Fitting a minibinder to a MYM-type domain

The binder covers a stretch of strands, loops and one helix on a MYM-type domain-containing protein from a marine sediment metagenome. This surface mixes greasy side chains with charged ones.

Target: MTYCAWCGKDVKNHPKTWLWVDDNFNIITTYKGTRIPFCSEECKEQWKNTRWVDQCIVCGKTIKSEAPGNKEITRIINRYGIENKIIFYACADHKDRTEEIDSLIEEALEDICEAGIPQET

Starting binder, a helical chain of 88 residues: HKSSKELVKEMEDVMRKLARRDLKLYIFLKILIARARKAEGSILKQGVILKHAKEIIQKTLPLSDKDVKKFLSLFKQFLKAVEEELRQ

Here is the predicted structure of the unmutated complex.
């Protein structure tokens, strides 16, 4: 199954249009890059007009964080009087992996808490 | 003189390469940067934060790894930039 990289619509392995990107997520000609599929030219143009990227928390691929097809996962961490808001993303392909997403985030949060926070002395 | 915001972008470029090798490390590094951006880096001693980052990273990848080295270099610069920005 193939999902539009912007809106998340299933394109059933027949994207209407696409882009190629290199390892730094720069748009390139078709050679040795990754193909980014879209259901429409409108979705492709919206994707091109956004700049912020992130990694899918499930598969690690680079995605446009603003794409409405992503699942956005917000965590608020309250430790030692400091509140941190952290936003993770899952691509359309993996947005339903809720238990895996939660487990990965909780494991990483435990590792940071176990690293210790200096006490004021 | 790069700003803390510019350094986050450079770290994210390296982190994309690391995510393809170890996604769990990417998740950890994303959390680490978020905590450091909110003045936590300037409240906590930079050396302690950097040491903790190294300890956690080396559980998954060797510190001799060139992408790890590049990330840690940028992270050190980032902590310094955050501290300087908070003093103003």
């Amino acid at each position: 199954m193939t999902y539009c990289a912007w809106c998340g619509k299933d394109v059933k392995n027949h994207p209407k249009t696409w882009l190629w990107v290199d390892d730094n997520f720069n748009i390139i000609t078709t050679y040795k890059g990754t193909r980014i599929p879209f259901c429409s030219e409108e979705c492709k143009e919206q994707w091109k007009n956004t700049r912020w990227v992130d990694q899918c928390i499930v598969c690690g691929k680079t995605i446009k964080s603003e794409a409405p097809g992503n699942k956005e996962i917000t965590r608020i961490i309250n430790r030692y009087g400091i509140e941190n808001k952290i936003i993770f993303y899952a691509c359309a392909d993996h947005k339903d992996r809720t238990e895996e997403i939660d487990s990965l985030i909780e494991e990483a949060l435990e590792d940071i808490c176990e690293a210790g926070i200096p006490q004021e002395t | 003189h790069k700003s803390s915001k510019e350094l986050v972008k450079e770290m994210e470029d390296v982190m994309r390469k690391l995510a393809r090798r170890d996604l769990k490390l990417y998740i950890f590094l994303k959390i680490l940067i978020a905590r450091a951006r909110k003045a936590e880096g300037s409240i906590l001693k930079q050396g302690v934060i950097l040491k903790h980052a190294k300890e956690i990273i080396q559980k998954t990848l060797p510190l001799s790894d060139k992408d790890v080295k590049k990330f840690l270099s940028l992270f050190k610069q980032f902590l310094k930039a955050v501290e300087e920005e908070l003093r103003q």

Every structure and outcome here comes from computer prediction, not experiment.

1. What does phenylalanine in place of Arg35 do in the binder's second helix? It is predicted to stabilize the complex. Arginine lay against the target's Ile112, whereas the ring reaches Ile77, Arg79 and Asn84, probably a better home for an uncharged side chain. This becomes the working design.

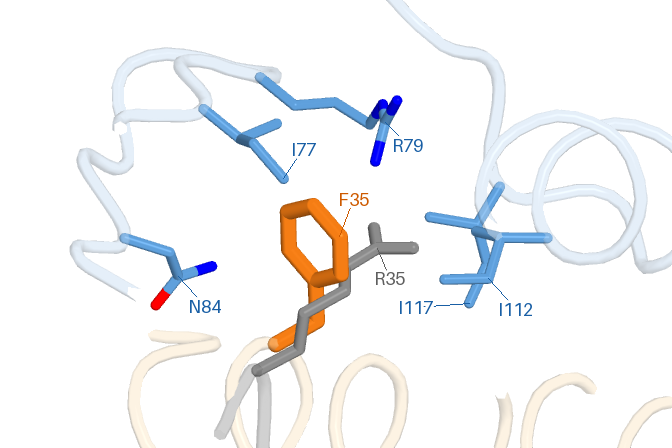
Phenylalanine replaces Arg35 near the target's Ile77, Arg79 and Asn84, with the old side chain gray, the new one orange and target residues blue. Throughout, dashed lines are the polar contacts of just the one model drawn; the description keeps to bonds found in a majority of the models.

2. How about methionine for Phe28, isoleucine for Glu40 and valine for Leu44? The ranking hardly moves, so none is kept. Methionine retains the target's Asp111 and Ile112 and adds Ala108. Ile40 makes no lasting contact, and Val44 trades the target's Ile117 for Pro118.

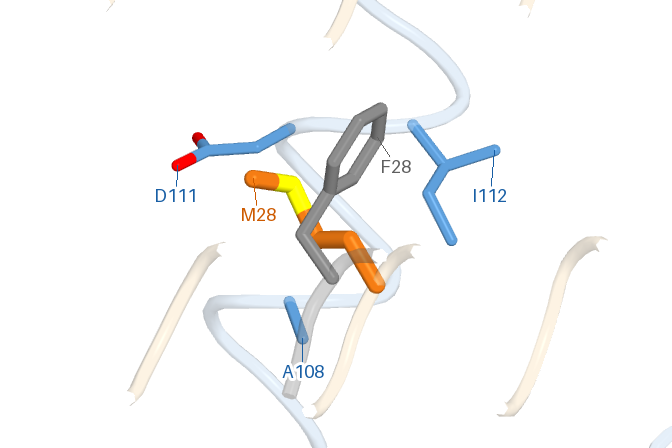
Methionine replaces Phe28 beside the target's Ala108, Asp111 and Ile112.

3. Does glutamate in place of Leu23 help? The design ranks worse and is dropped. Leucine covers the target's loop from Ile57 to Gly60, while glutamate touches only Val58 and Cys59. A negative charge probably suits this nonpolar loop poorly.

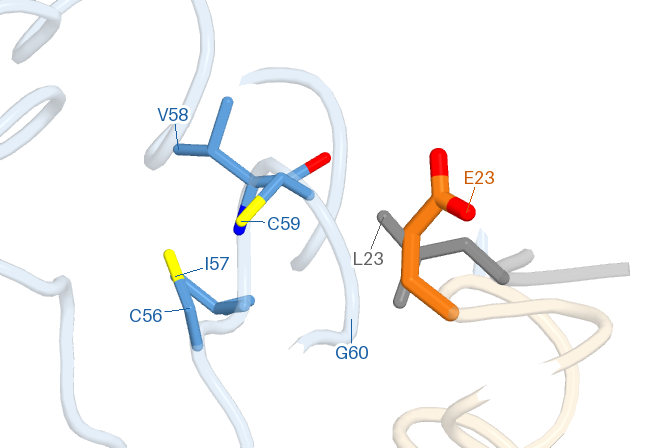
Glutamate replaces Leu23 along the target's Cys56 to Gly60.

4. What about leucine in place of Ile49, in the third helix? The prediction is essentially level, and isoleucine stays. Leucine reaches the target's Tyr80, but losses elsewhere, including the binder's Ile31 against the target's Leu109, may offset that.

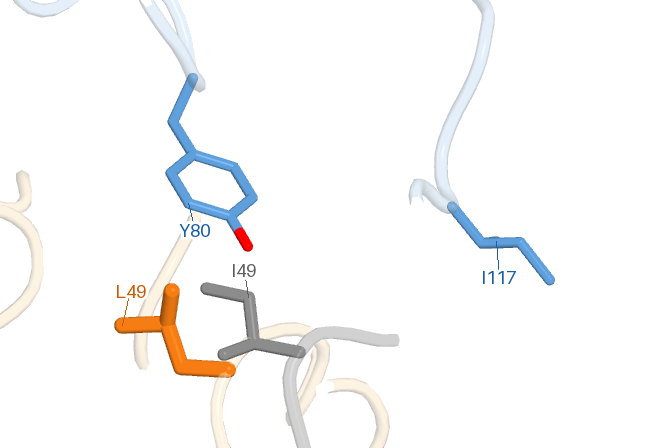
Leucine replaces Ile49 near the target's Tyr80 and Ile117.

5. How does tryptophan fare in place of Phe28? It comes out ahead in the prediction and joins the working design. It keeps the target's Asp111 and Ile112, adds Ala108 and hydrogen-bonds to Asp111. Methionine also reached Ala108 in design 2 without an overall gain, so the hydrogen bond may be what matters.

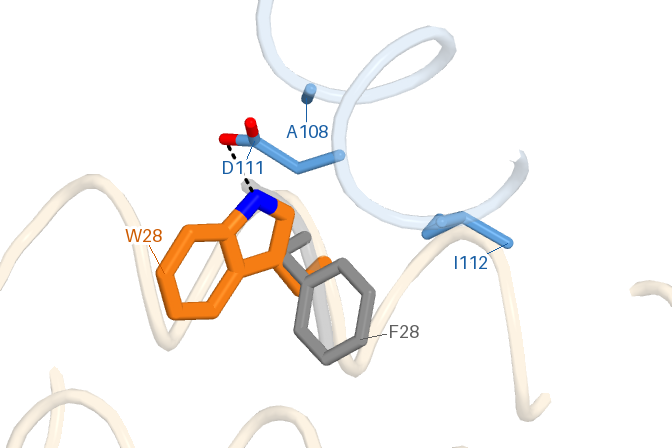
Tryptophan replaces Phe28 beside the target's Ala108, Asp111 and Ile112.

6. What happens with isoleucine in place of Lys24? The swap is predicted to weaken binding and is discarded. Lysine forms salt bridges with the target's Glu107 and Asp111. Isoleucine only rests against Leu104 and Glu107, apparently poor compensation.

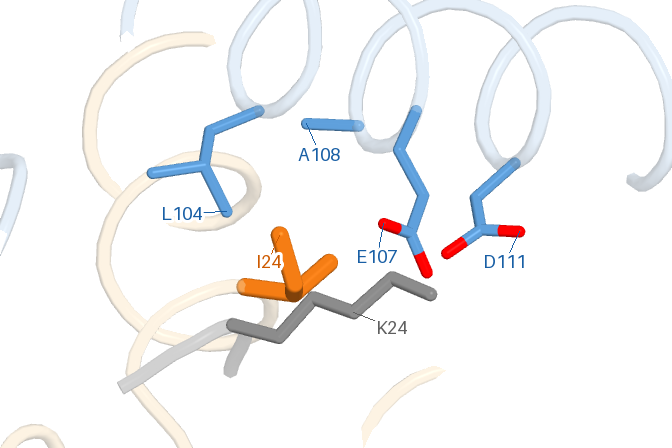
Isoleucine replaces Lys24 near the target's Leu104, Glu107 and Asp111.

7. And aspartate for Phe35, arginine for His52 and glutamate for Gln58? This design ranks far worse and is set aside. Aspartate forms a salt bridge with the target's Arg79 but gives up the ring's contacts with Ile77, Tyr80, Ile82, Asn84 and Ile86. Arg52 loses histidine's hydrogen bond to the target's Tyr80, and position 58 stays off the interface. Either loss could contribute.

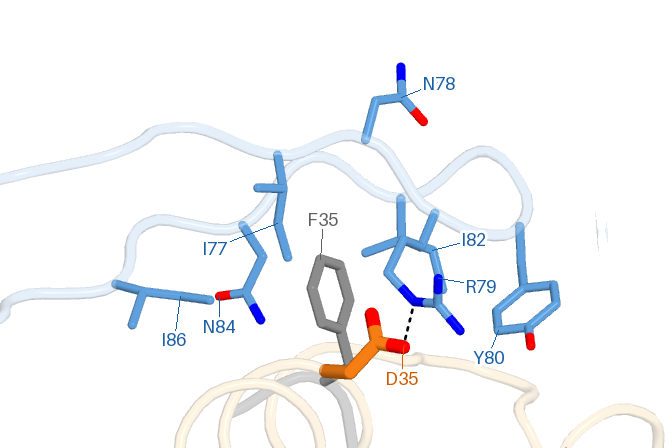
Aspartate replaces Phe35 among the target's Ile77, Arg79, Tyr80 and Ile86.

8. What comes of glutamate for Phe35 with leucine for Lys38? The pair is predicted to destabilize the complex, so neither is kept. Leu38 touches the target's Ile82 and Asn84, as lysine did. Glu35 pairs with the target's Arg79 and touches nothing else, again suggesting that a salt bridge cannot replace the ring's broad packing.

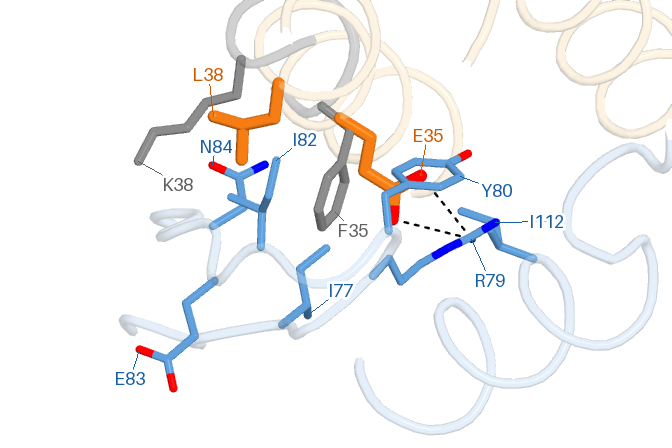
Glutamate replaces Phe35 and leucine replaces Lys38 near the target's Arg79, Ile82 and Asn84.

9. How does proline do in place of Ala34? It ranks about the same, and alanine remains. Proline still touches the target's Ile86, but the backbone hydrogen bond to Asn84 disappears. Proline often strains a helix, and the contacts don't explain why it is tolerated here.

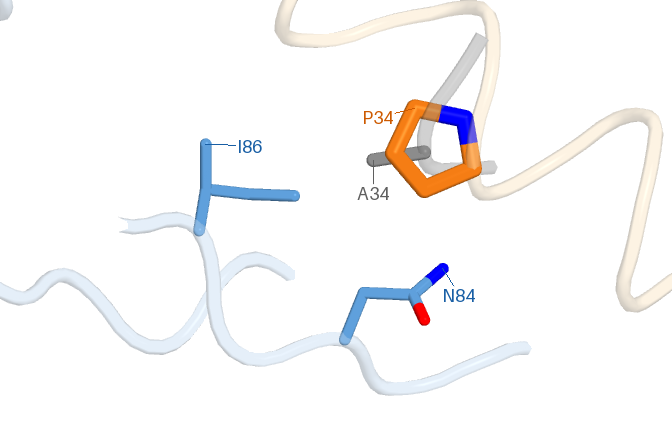
Proline replaces Ala34 beside the target's Asn84 and Ile86.

10. What about arginine for Leu23 with phenylalanine for Tyr26? Together they are predicted to strengthen binding, and both enter the working design. Arginine lies along the target's Val58 and Cys59 and donates a hydrogen bond to the Val58 backbone, which glutamate's side chain could not. Phe26 stays against the target's Gln55 but loses tyrosine's bond to Asp54. Neither swap is tested alone, so the credit cannot be divided.

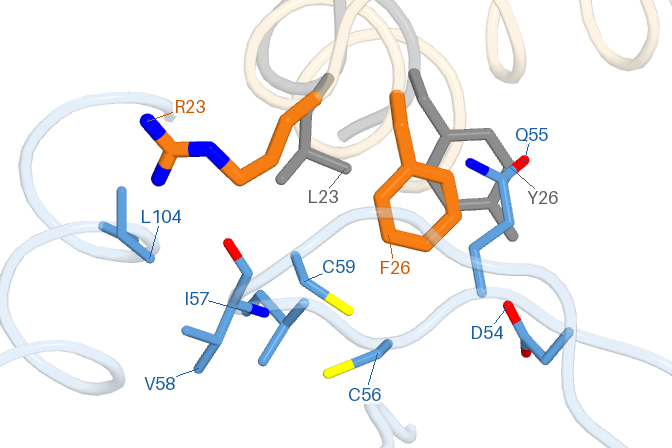
Arginine replaces Leu23 and phenylalanine replaces Tyr26 near the target's Asp54, Gln55 and Val58.

11. What follows from arginine for Ala34 and isoleucine for Ala39? The design comes out far behind in the prediction and is dropped. Arg34 keeps the target's Ile86 but loses the backbone bond to Asn84, while Ile39 settles against Ile82. Proline lost that bond harmlessly, so added bulk or charge is a likelier cause.

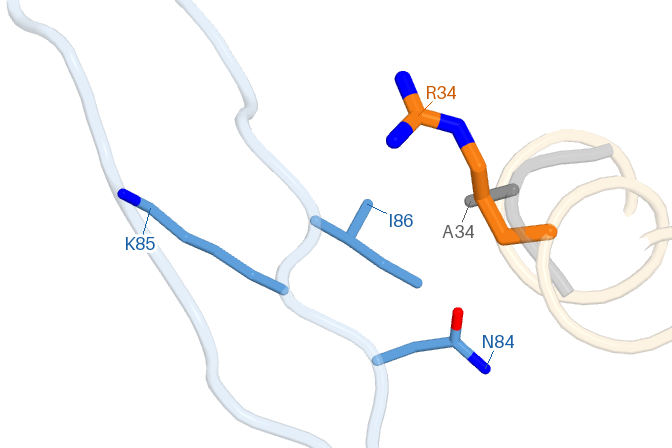
Arginine replaces Ala34 beside the target's Asn84, Lys85 and Ile86.

12. How do leucine for Ala19, phenylalanine for Lys24 and proline for Ala39 fare? They rank far worse, and none is kept. The binder can no longer be placed reliably, so its new contacts are unknown. Crowding where the binder's Ala19 met the target's Gln55, a lost positive charge or a disturbed helix could each be responsible.

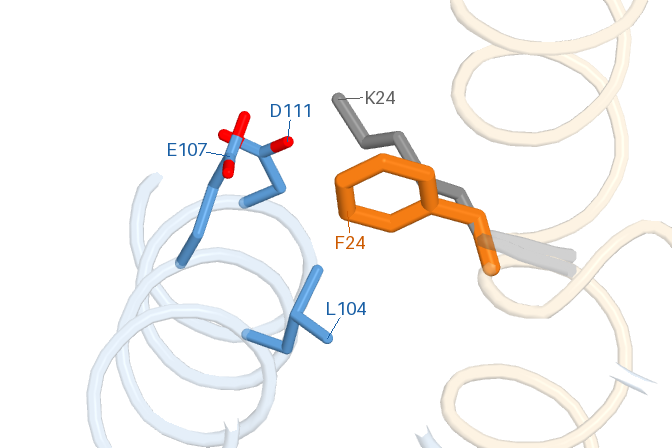
Phenylalanine replaces Lys24 near the target's Leu104, Glu107 and Asp111.

13. Does arginine in place of Leu44 matter? The prediction barely changes, and the working design stands. Neither side chain holds a consistent contact with the target, which fits the level result.

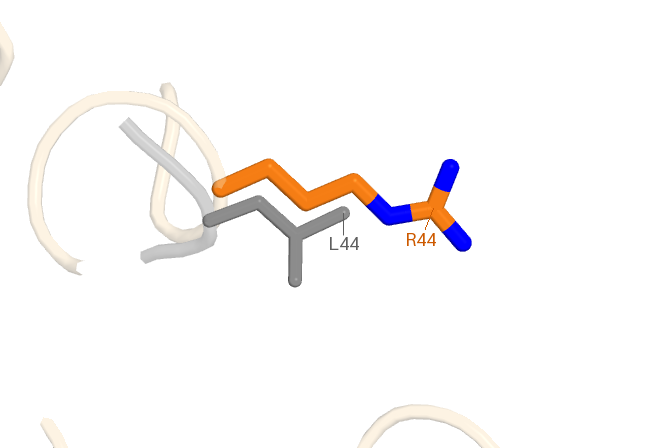
Arginine replaces Leu44, with no target residue close enough to show.

14. What does arginine in place of His52 do alone? It is predicted to destabilize the complex greatly and is rejected. Histidine hydrogen-bonds to the target's Tyr80 and nestles against it and Gly116. Arginine turns instead to Ala115 and the Asp111 backbone. The binder's Leu32 and Val48 also leave Tyr80, suggesting that a whole cluster loosens.

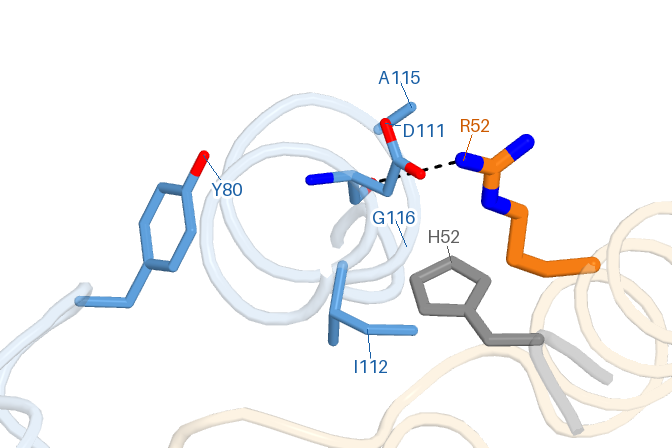
Arginine replaces His52 among the target's Tyr80, Asp111, Ala115 and Gly116.

15. And arginines in place of both Leu44 and His52? This pair ranks level with the working design and is not adopted. Arg52 again leaves the target's Tyr80, but Arg44 now forms a salt bridge with the target's Glu120, and the binder's Val48 keeps its place. These differences may offset the cost seen in design 14.

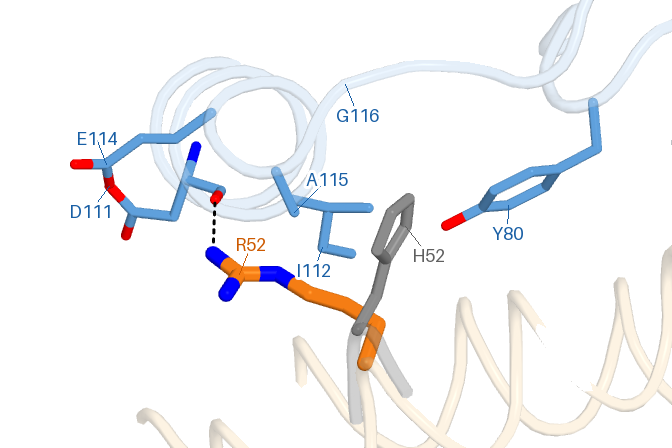
Arginine replaces His52 near the target's Tyr80, Asp111 and Ala115.

16. What about glycine for Ala19, lysine for Trp28 and arginine for Leu44? The design ranks better, and all three are kept. Glycine preserves the backbone bond to the target's Gln55. Lysine covers the target's Ala108, Asp111 and Ile112, as tryptophan did, and turns the hydrogen bond with Asp111 into a salt bridge. Arg44 makes no lasting contact. The charge pair is a plausible source of the gain, though it is never isolated.

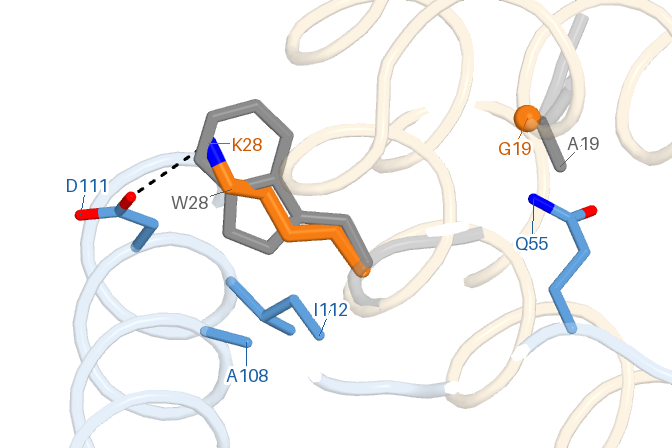
Lysine replaces Trp28 and glycine replaces Ala19 near the target's Asp111, Ile112 and Gln55.

Design 16 is the best overall, ranking far better than the start, with a confidently predicted interface.

Final binder: HKSSKELVKEMEDVMRKLGRRDRKLFIKLKILIAFARKAEGSIRKQGVILKHAKEIIQKTLPLSDKDVKKFLSLFKQFLKAVEEELRQ

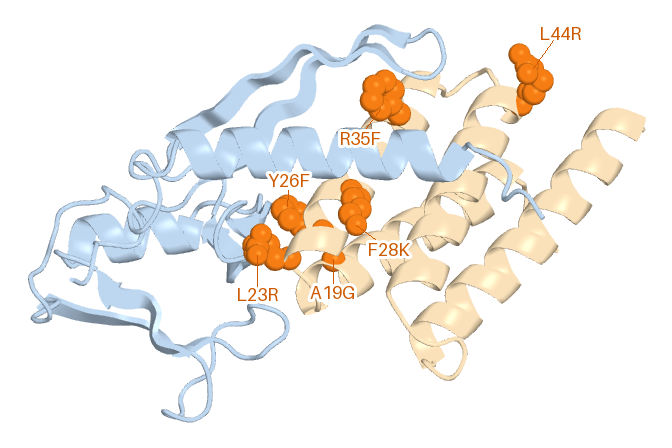
The final complex shows the target in pale blue and the binder in pale orange, with changed side chains as orange spheres.

What does this target want? The predictions favor a hydrophobic center on the binder's second helix: Phe35 spread across the target's Ile77, Tyr80 and Ile86, alongside the binder's unchanged Ile27 and Ile31. Around it, they favor Lys24 and a hydrogen-bond donor at 28, lysine or tryptophan, facing the target's acidic Glu107 and Asp111. The binder's Lys30 pairs with the target's Asp54 but is never varied. Arg23 with Phe26 suits the target's Gln55 to Gly60 stretch, and His52 on the third helix suits its Tyr80.

The predictions argue against acids at binder positions 23 and 35, a hydrophobic residue at 24, and arginine at 52 without Arg44. Small side chains look safest at 19, 34 and 39, although larger ones appear only in combination with other swaps.